# Reading substitutions in a minibinder for cytidylate kinase

The target is a bacterial cytidylate kinase: MRIVLVGPCGSGKTTIAERLHEHGLDAVAVGQEHSIIRDLWRHPEPDLVVFLDASLSTIRERRGDDWPEWLYCVELERLADARAHADLVIDTGRYTVDEVVERVLALASERARREH

The starting design is a 93-residue minibinder: GNVRMSRYVSATENILIISVLVENEEGLFYDLFLNVEKVLVNGETVYEFDIMIFEFRVIGPEKELRIKGSSSSEEEAVALHDRLVEEYKRRLQ

A model of the two together, with the target as the first chain:
């Protein structure tokens, strides 16, 4: 089972991918936010898509006060297709890393049961 | 080698955004953003530019570089971005 994580710069994609890997899950962050290609997120052939969201203020806390709003807006435009097809959308500014990981693990378990 | 290029442009009255995505056959991407904002500084029109360059693969680590500045014309900022696009295309070969 392949889990693709997408979201704007600073949303926590790398942190969540590492934590899911520690649980034995094949979770990868995809650079959709950097791509004019609308559906780059489909290329790894995901079984599950998780959109890790964050507000601009949350991203600025993580990346610096001068993180540009124009870039944040463009990234969200590039992520629109992935968000529309996400199996889970979760705001990483509102939930702890452990809570996000728990939600993704639950989704993965539900999907695995349906494949049997 | 073979390099693919895609271009995006968004323009309003005071803001120009250009992005150029370049990719080699090995799946390495550079996305080169230019944001140019027309502003008044002490009563004179100035063009503030913000360039972000991302190096990434579909799956893998990413790197970023930021170049900020101002110019007396929009064309000057665009020309700088064009030169960077050519430089990064060469890196992919």

All structures and binding effects here are computed predictions, not measurements.

The binder lays five strands and a loop against the target. Its Phe33, Met52 and Phe54 gather around target Leu71, its Asp31 pairs with target Arg78, and its loop residues Val58 and Ile59 reach target Pro44. Each variant makes one substitution in the reference, the best binder so far, and only improvements are carried forward.

## p.Val58Phe

Binder Val58 rests against target Leu40 and Pro44. How does an aromatic ring fare in this loop?

Result: The substitution is predicted to be deleterious. Phe58 keeps both partners and adds target His43, while contacts shift elsewhere and binder Leu21 loses target Ile37. The rigid ring may disturb how the binder sits.

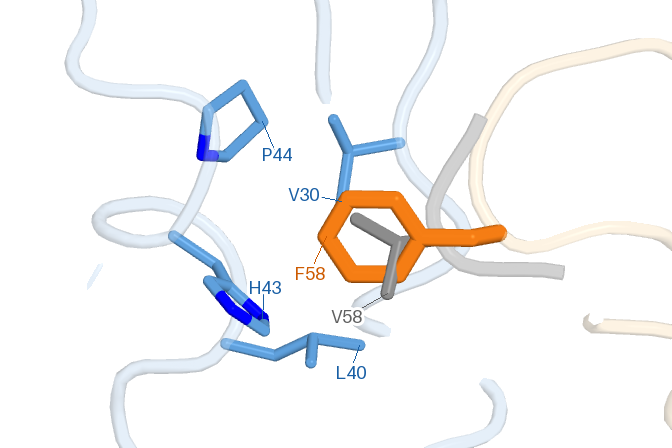
p.Val58Phe, with the old side chain gray, the new one orange, and target Leu40, His43 and Pro44 blue. In every panel, a dashed line is a polar contact in that particular model; the text counts only contacts that most of the models share.

## p.Tyr8Glu

On the binder's first strand, Tyr8 touches target Ile36 and hydrogen-bonds to target Glu77. What happens with a negative charge here?

Result: Predicted binding is far stronger, and this variant becomes the reference. Glu8 still touches Ile36 and forms a salt bridge with target Arg38, which may contribute to the gain. Binder Ser6 also reaches Ile36.

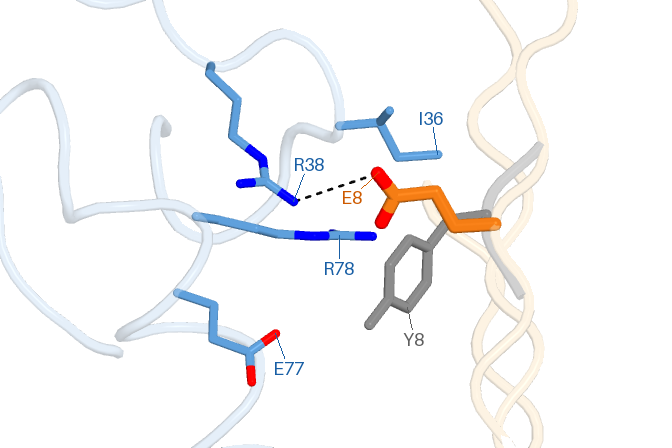
p.Tyr8Glu beside target Ile36, Arg38 and Glu77.

## p.Phe54Gln

Binder Phe54, on the fourth strand, sits among target Cys9, His34 and Leu71. What follows when a polar amide replaces its ring?

Result: The modelled interaction gets much weaker. Gln54 hydrogen-bonds to His34 but loses Cys9 and Leu71, and binder Glu8 loses its salt bridge. The hydrogen bond probably cannot repay the lost nonpolar packing.

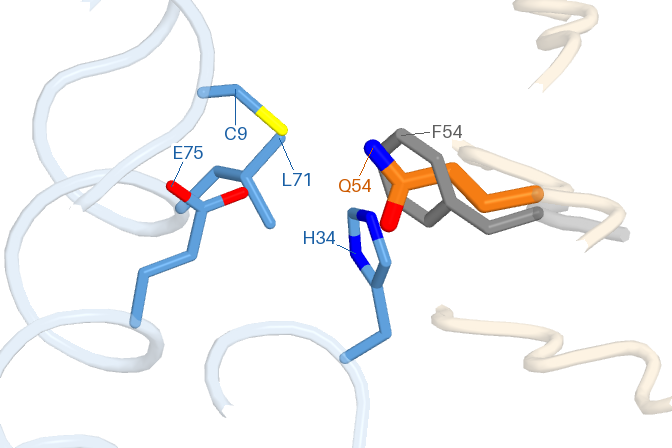
p.Phe54Gln among target Cys9, His34 and Leu71.

## p.Asp50Tyr

Also on the fourth strand, binder Asp50 lies against target Trp70 and hydrogen-bonds to it. How does tyrosine compare?

Result: The change is computed to be unfavorable. Tyr50 touches target Pro68 and Trp70 without that bond, while binder Arg66 loses Pro68 and its hydrogen bond to the target Asp66 backbone. The ring may crowd this region.

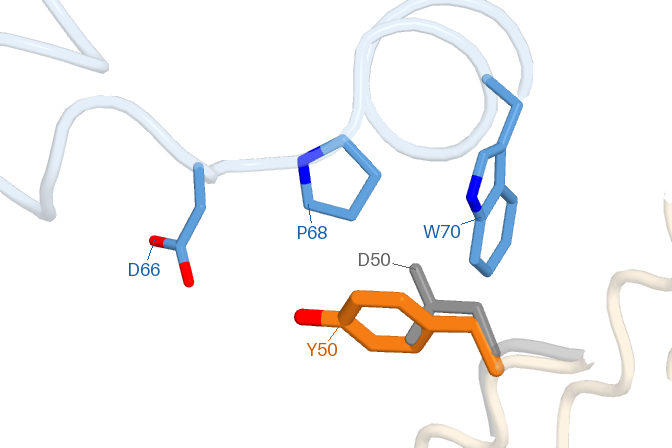
p.Asp50Tyr near target Asp66, Pro68 and Trp70.

## p.Val58Leu

Binder Val58 still meets target Leu40 and Pro44. What does leucine, one carbon larger, do here?

Result: It is predicted to be neutral, so valine stays. Leu58 adds target His43, but binder Ile59 loses Pro44, perhaps an even trade. Neither leucine nor phenylalanine gains anything overall by reaching His43.

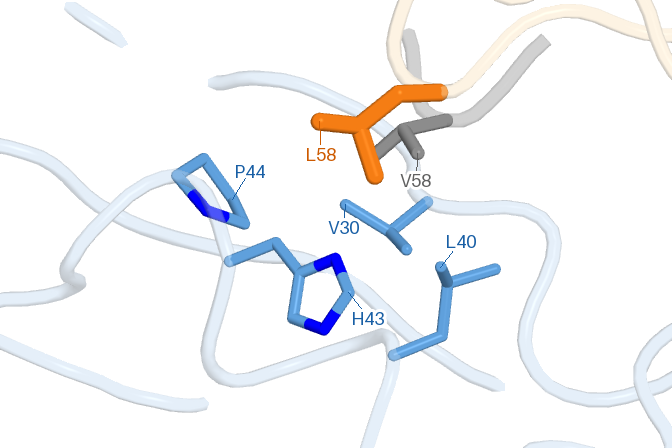
p.Val58Leu beside target Leu40, His43 and Pro44.

## p.Glu62Ala

In the binder's loop, Glu62 touches and hydrogen-bonds to target His34, close to target Glu33. What comes of trimming it to alanine?

Result: This variant is more likely to bind, by the model, and becomes the reference. Ala62 still touches His34, and binder Gly60 gains a backbone hydrogen bond with target Ala29. Removing the repulsion between two glutamates probably lets the loop settle.

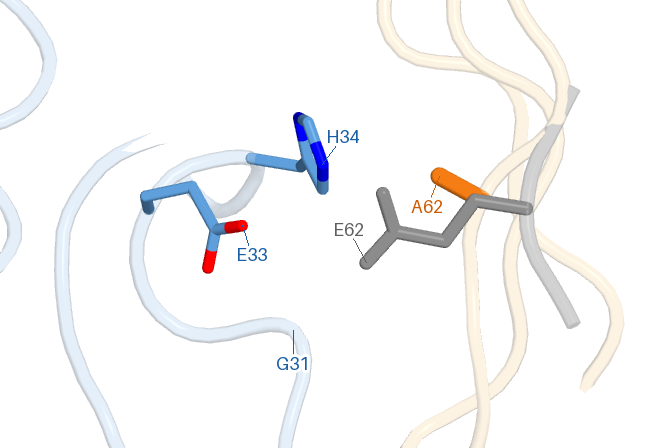
p.Glu62Ala with target Gly31, Glu33 and His34.

## p.Glu8Leu

Binder Glu8 contacts both nonpolar Ile36 and charged Arg38 on the target. How does a purely hydrophobic side chain fare?

Result: Predicted binding is weaker. Leu8 cannot form the salt bridge and only grazes Ile36, so it seems to replace neither contact.

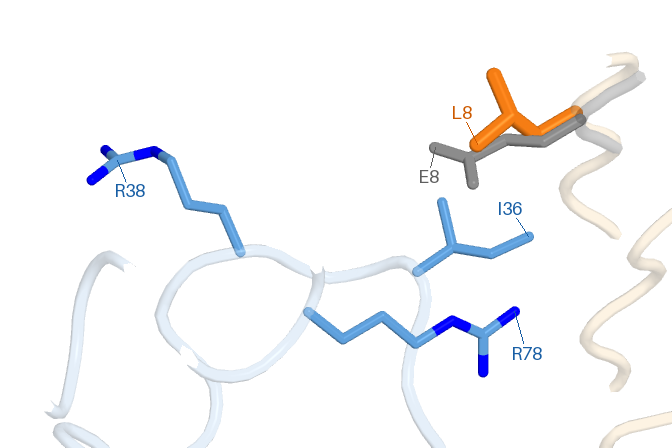
p.Glu8Leu near target Ile36 and Arg38.

## p.Asp50Met

Binder Asp50 retains its hydrogen bond to target Trp70. What if flexible methionine takes its place?

Result: The modelled interaction is about the same. Met50 touches target Pro68 and Trp70, and the same hydrogen bonds vanish as with tyrosine. Their loss alone is therefore unlikely to explain tyrosine's penalty; a flexible chain may simply fit more easily.

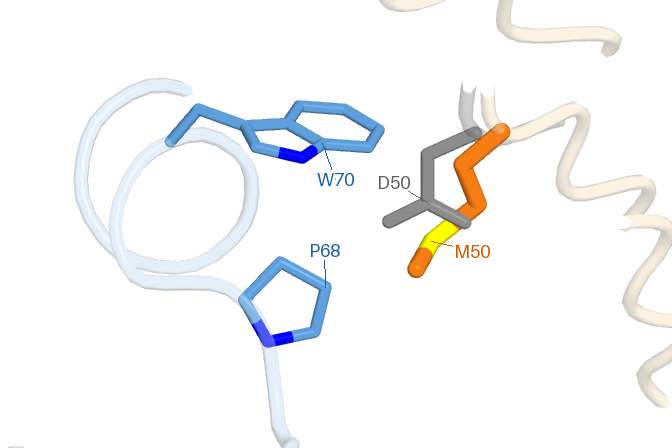
p.Asp50Met beside target Pro68 and Trp70.

## p.Lys68Arg

On the fifth strand, binder Lys68 forms a salt bridge with target Asp66. Does the kind of positive group matter?

Result: The exchange is computed to be neutral. Arg68 makes the same bridge, so either side chain appears to serve.

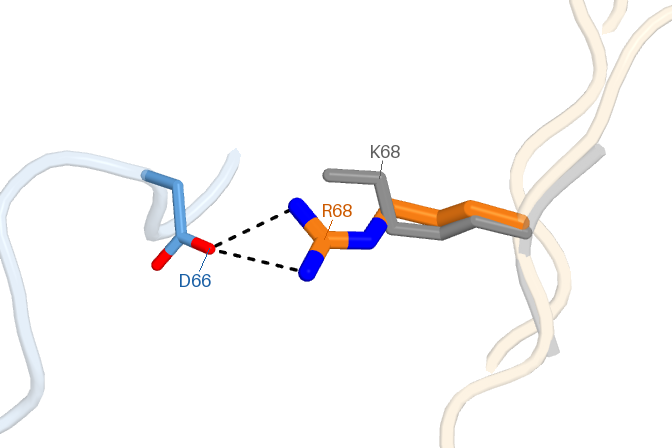
p.Lys68Arg with target Asp66.

## p.Phe33Asp

Binder Phe33, on the third strand, covers Trp70, Leu71, Val74 and Arg78 along a target helix. What does a small acid do in its place?

Result: The substitution is predicted to be beneficial and joins the reference. Asp33 keeps Trp70 and forms a salt bridge with Arg78, alongside binder Asp31. Binder Ser19 and Leu21 gain contacts with target Ile36 and Ser35, respectively, while binder Lys68 loses its bridge. Charge pairing plausibly outweighs the lost packing.

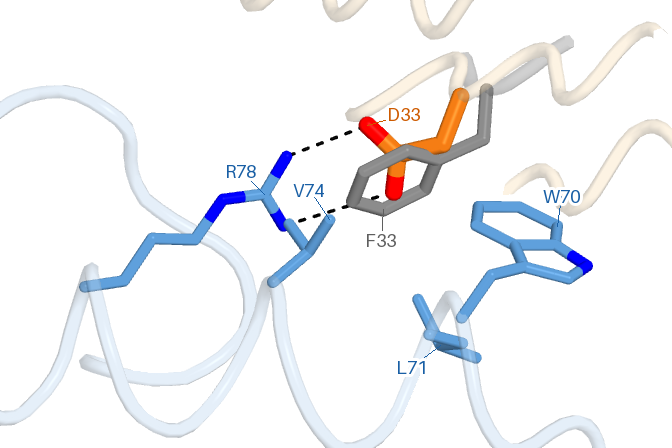
p.Phe33Asp facing target Trp70, Leu71, Val74 and Arg78.

## p.Glu23Ala

Binder Glu23, on the second strand, only brushes target Ile37. What is the effect of shortening it and removing its charge?

Result: Predicted binding is essentially unchanged. Ala23 has no lasting contact with the target, suggesting that the glutamate contributes little.

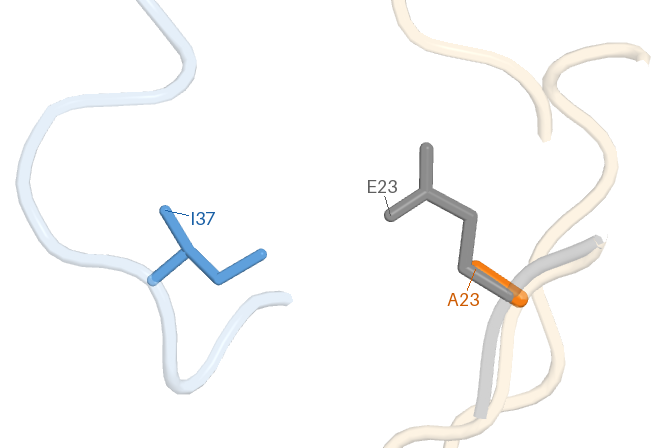
p.Glu23Ala near target Ile37.

## p.Met52Phe

From the fourth strand, binder Met52 nestles against target Trp67, Trp70 and Leu71. How does a ring suit these neighbors?

Result: The variant is about as likely to bind, by the model. Phe52 adds target Pro68, while binder Ser19 loses target Ile36. Both hydrophobic side chains seem to cover this patch adequately.

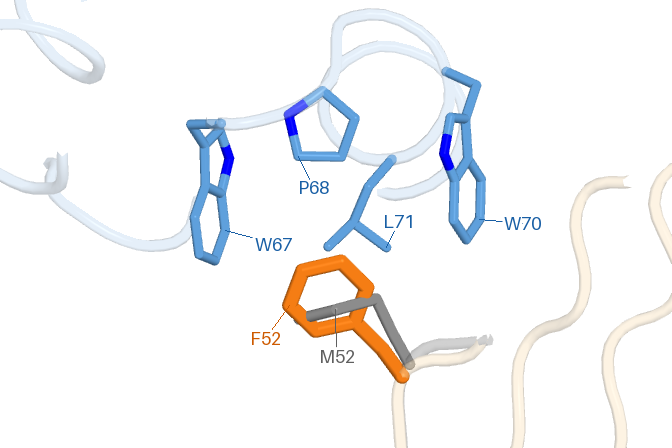
p.Met52Phe among target Trp67, Pro68, Trp70 and Leu71.

## p.Glu23Phe

Binder Glu23 remains at the fringe of target Ile37. What does a large nonpolar residue change?

Result: The effect is predicted to be neutral. Phe23 does settle against Ile37, but this contact may be too peripheral to matter.

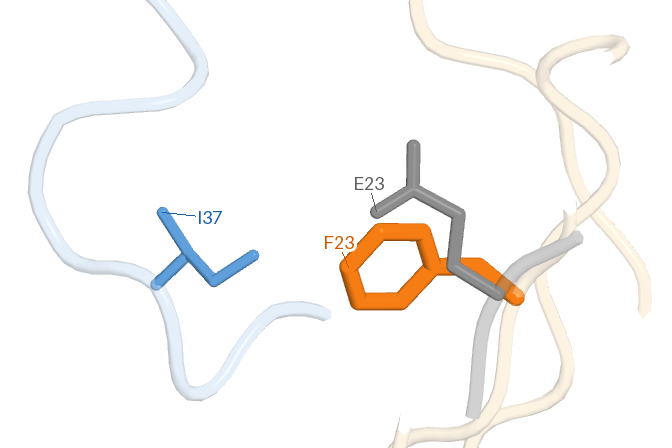
p.Glu23Phe beside target Ile37.

## p.Asn35His

On the third strand, binder Asn35 leans on target Trp70. How does histidine's polar ring compare?

Result: The modelled interaction holds roughly steady. His35 touches the same tryptophan and apparently does the same job, though binder Ser19 loses target Ile36.

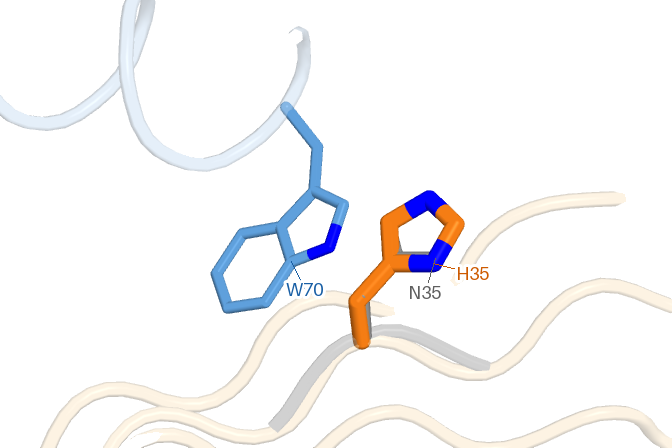
p.Asn35His with target Trp70.

## p.Ser19Ala

Binder Ser19, on the second strand, touches target Ile36 and hydrogen-bonds to target Arg78. What happens without its hydroxyl?

Result: Removing it is computed to be neutral. Ala19 keeps Ile36 and loses the hydrogen bond, which may be dispensable because binder Asp31 and Asp33 already engage Arg78.

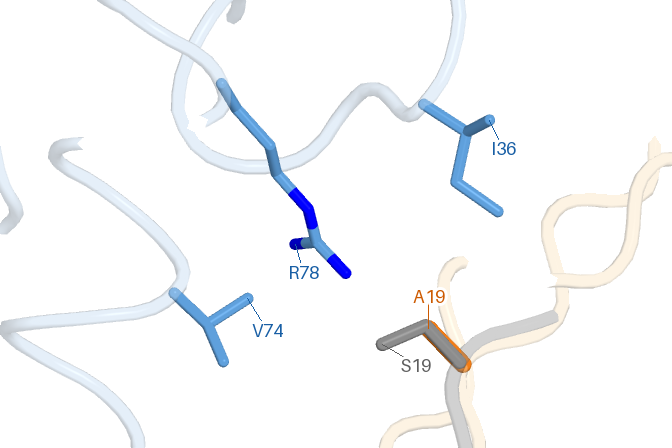
p.Ser19Ala near target Ile36, Val74 and Arg78.

## p.Glu8Trp

In the current reference, binder Glu8 touches target Ile36 but no longer bridges to target Arg38. How does tryptophan fare here?

Result: Predicted binding stays about the same. Trp8 keeps the Ile36 contact that leucine nearly lost, so charge seems inessential in this reference. Tyrosine also touched Ile36, however, and the contacts do not fully explain this position.

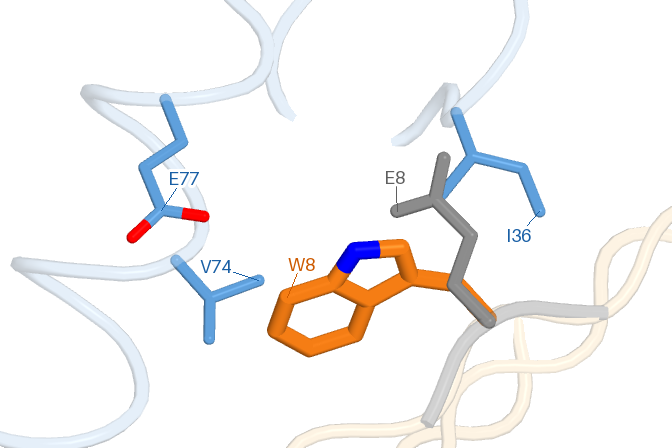
p.Glu8Trp beside target Ile36, Val74 and Glu77.

## The final design and what the target wants

The best design overall combines p.Tyr8Glu, p.Glu62Ala and p.Phe33Asp: GNVRMSREVSATENILIISVLVENEEGLFYDLDLNVEKVLVNGETVYEFDIMIFEFRVIGPAKELRIKGSSSSEEEAVALHDRLVEEYKRRLQ

Its predicted binding is far stronger than that of the start, and its interface is modelled with confidence.

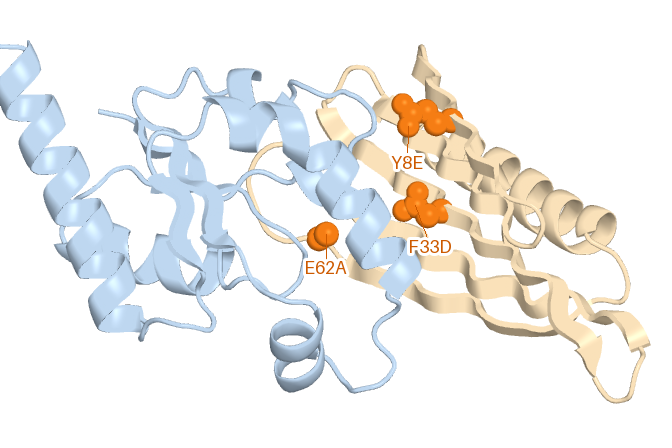
The final complex, with the target pale blue, the binder pale orange and the substituted side chains as orange spheres.

The predictions favor a nonpolar center, with binder Phe54 against target Cys9, His34 and Leu71, and methionine or phenylalanine at position 52 against target Trp67 and Trp70. Around it they favor complementary charges, notably binder Asp33 facing target Arg78. Binder Asp31, Glu64 and Arg66 also form salt bridges, with target Arg78, Arg63 and Asp66 respectively, though no variant tests them.

At binder position 8, beside target Ile36, the model prefers glutamate to tyrosine or leucine, and tolerates tryptophan in the final design. At position 62 it prefers small, uncharged alanine. Binder positions 19, 23, 35 and 68 accept the alternatives tried.

The predictions argue against a polar amide at binder position 54, the aromatic rings tried at 50 and 58, and an acid next to target Glu33.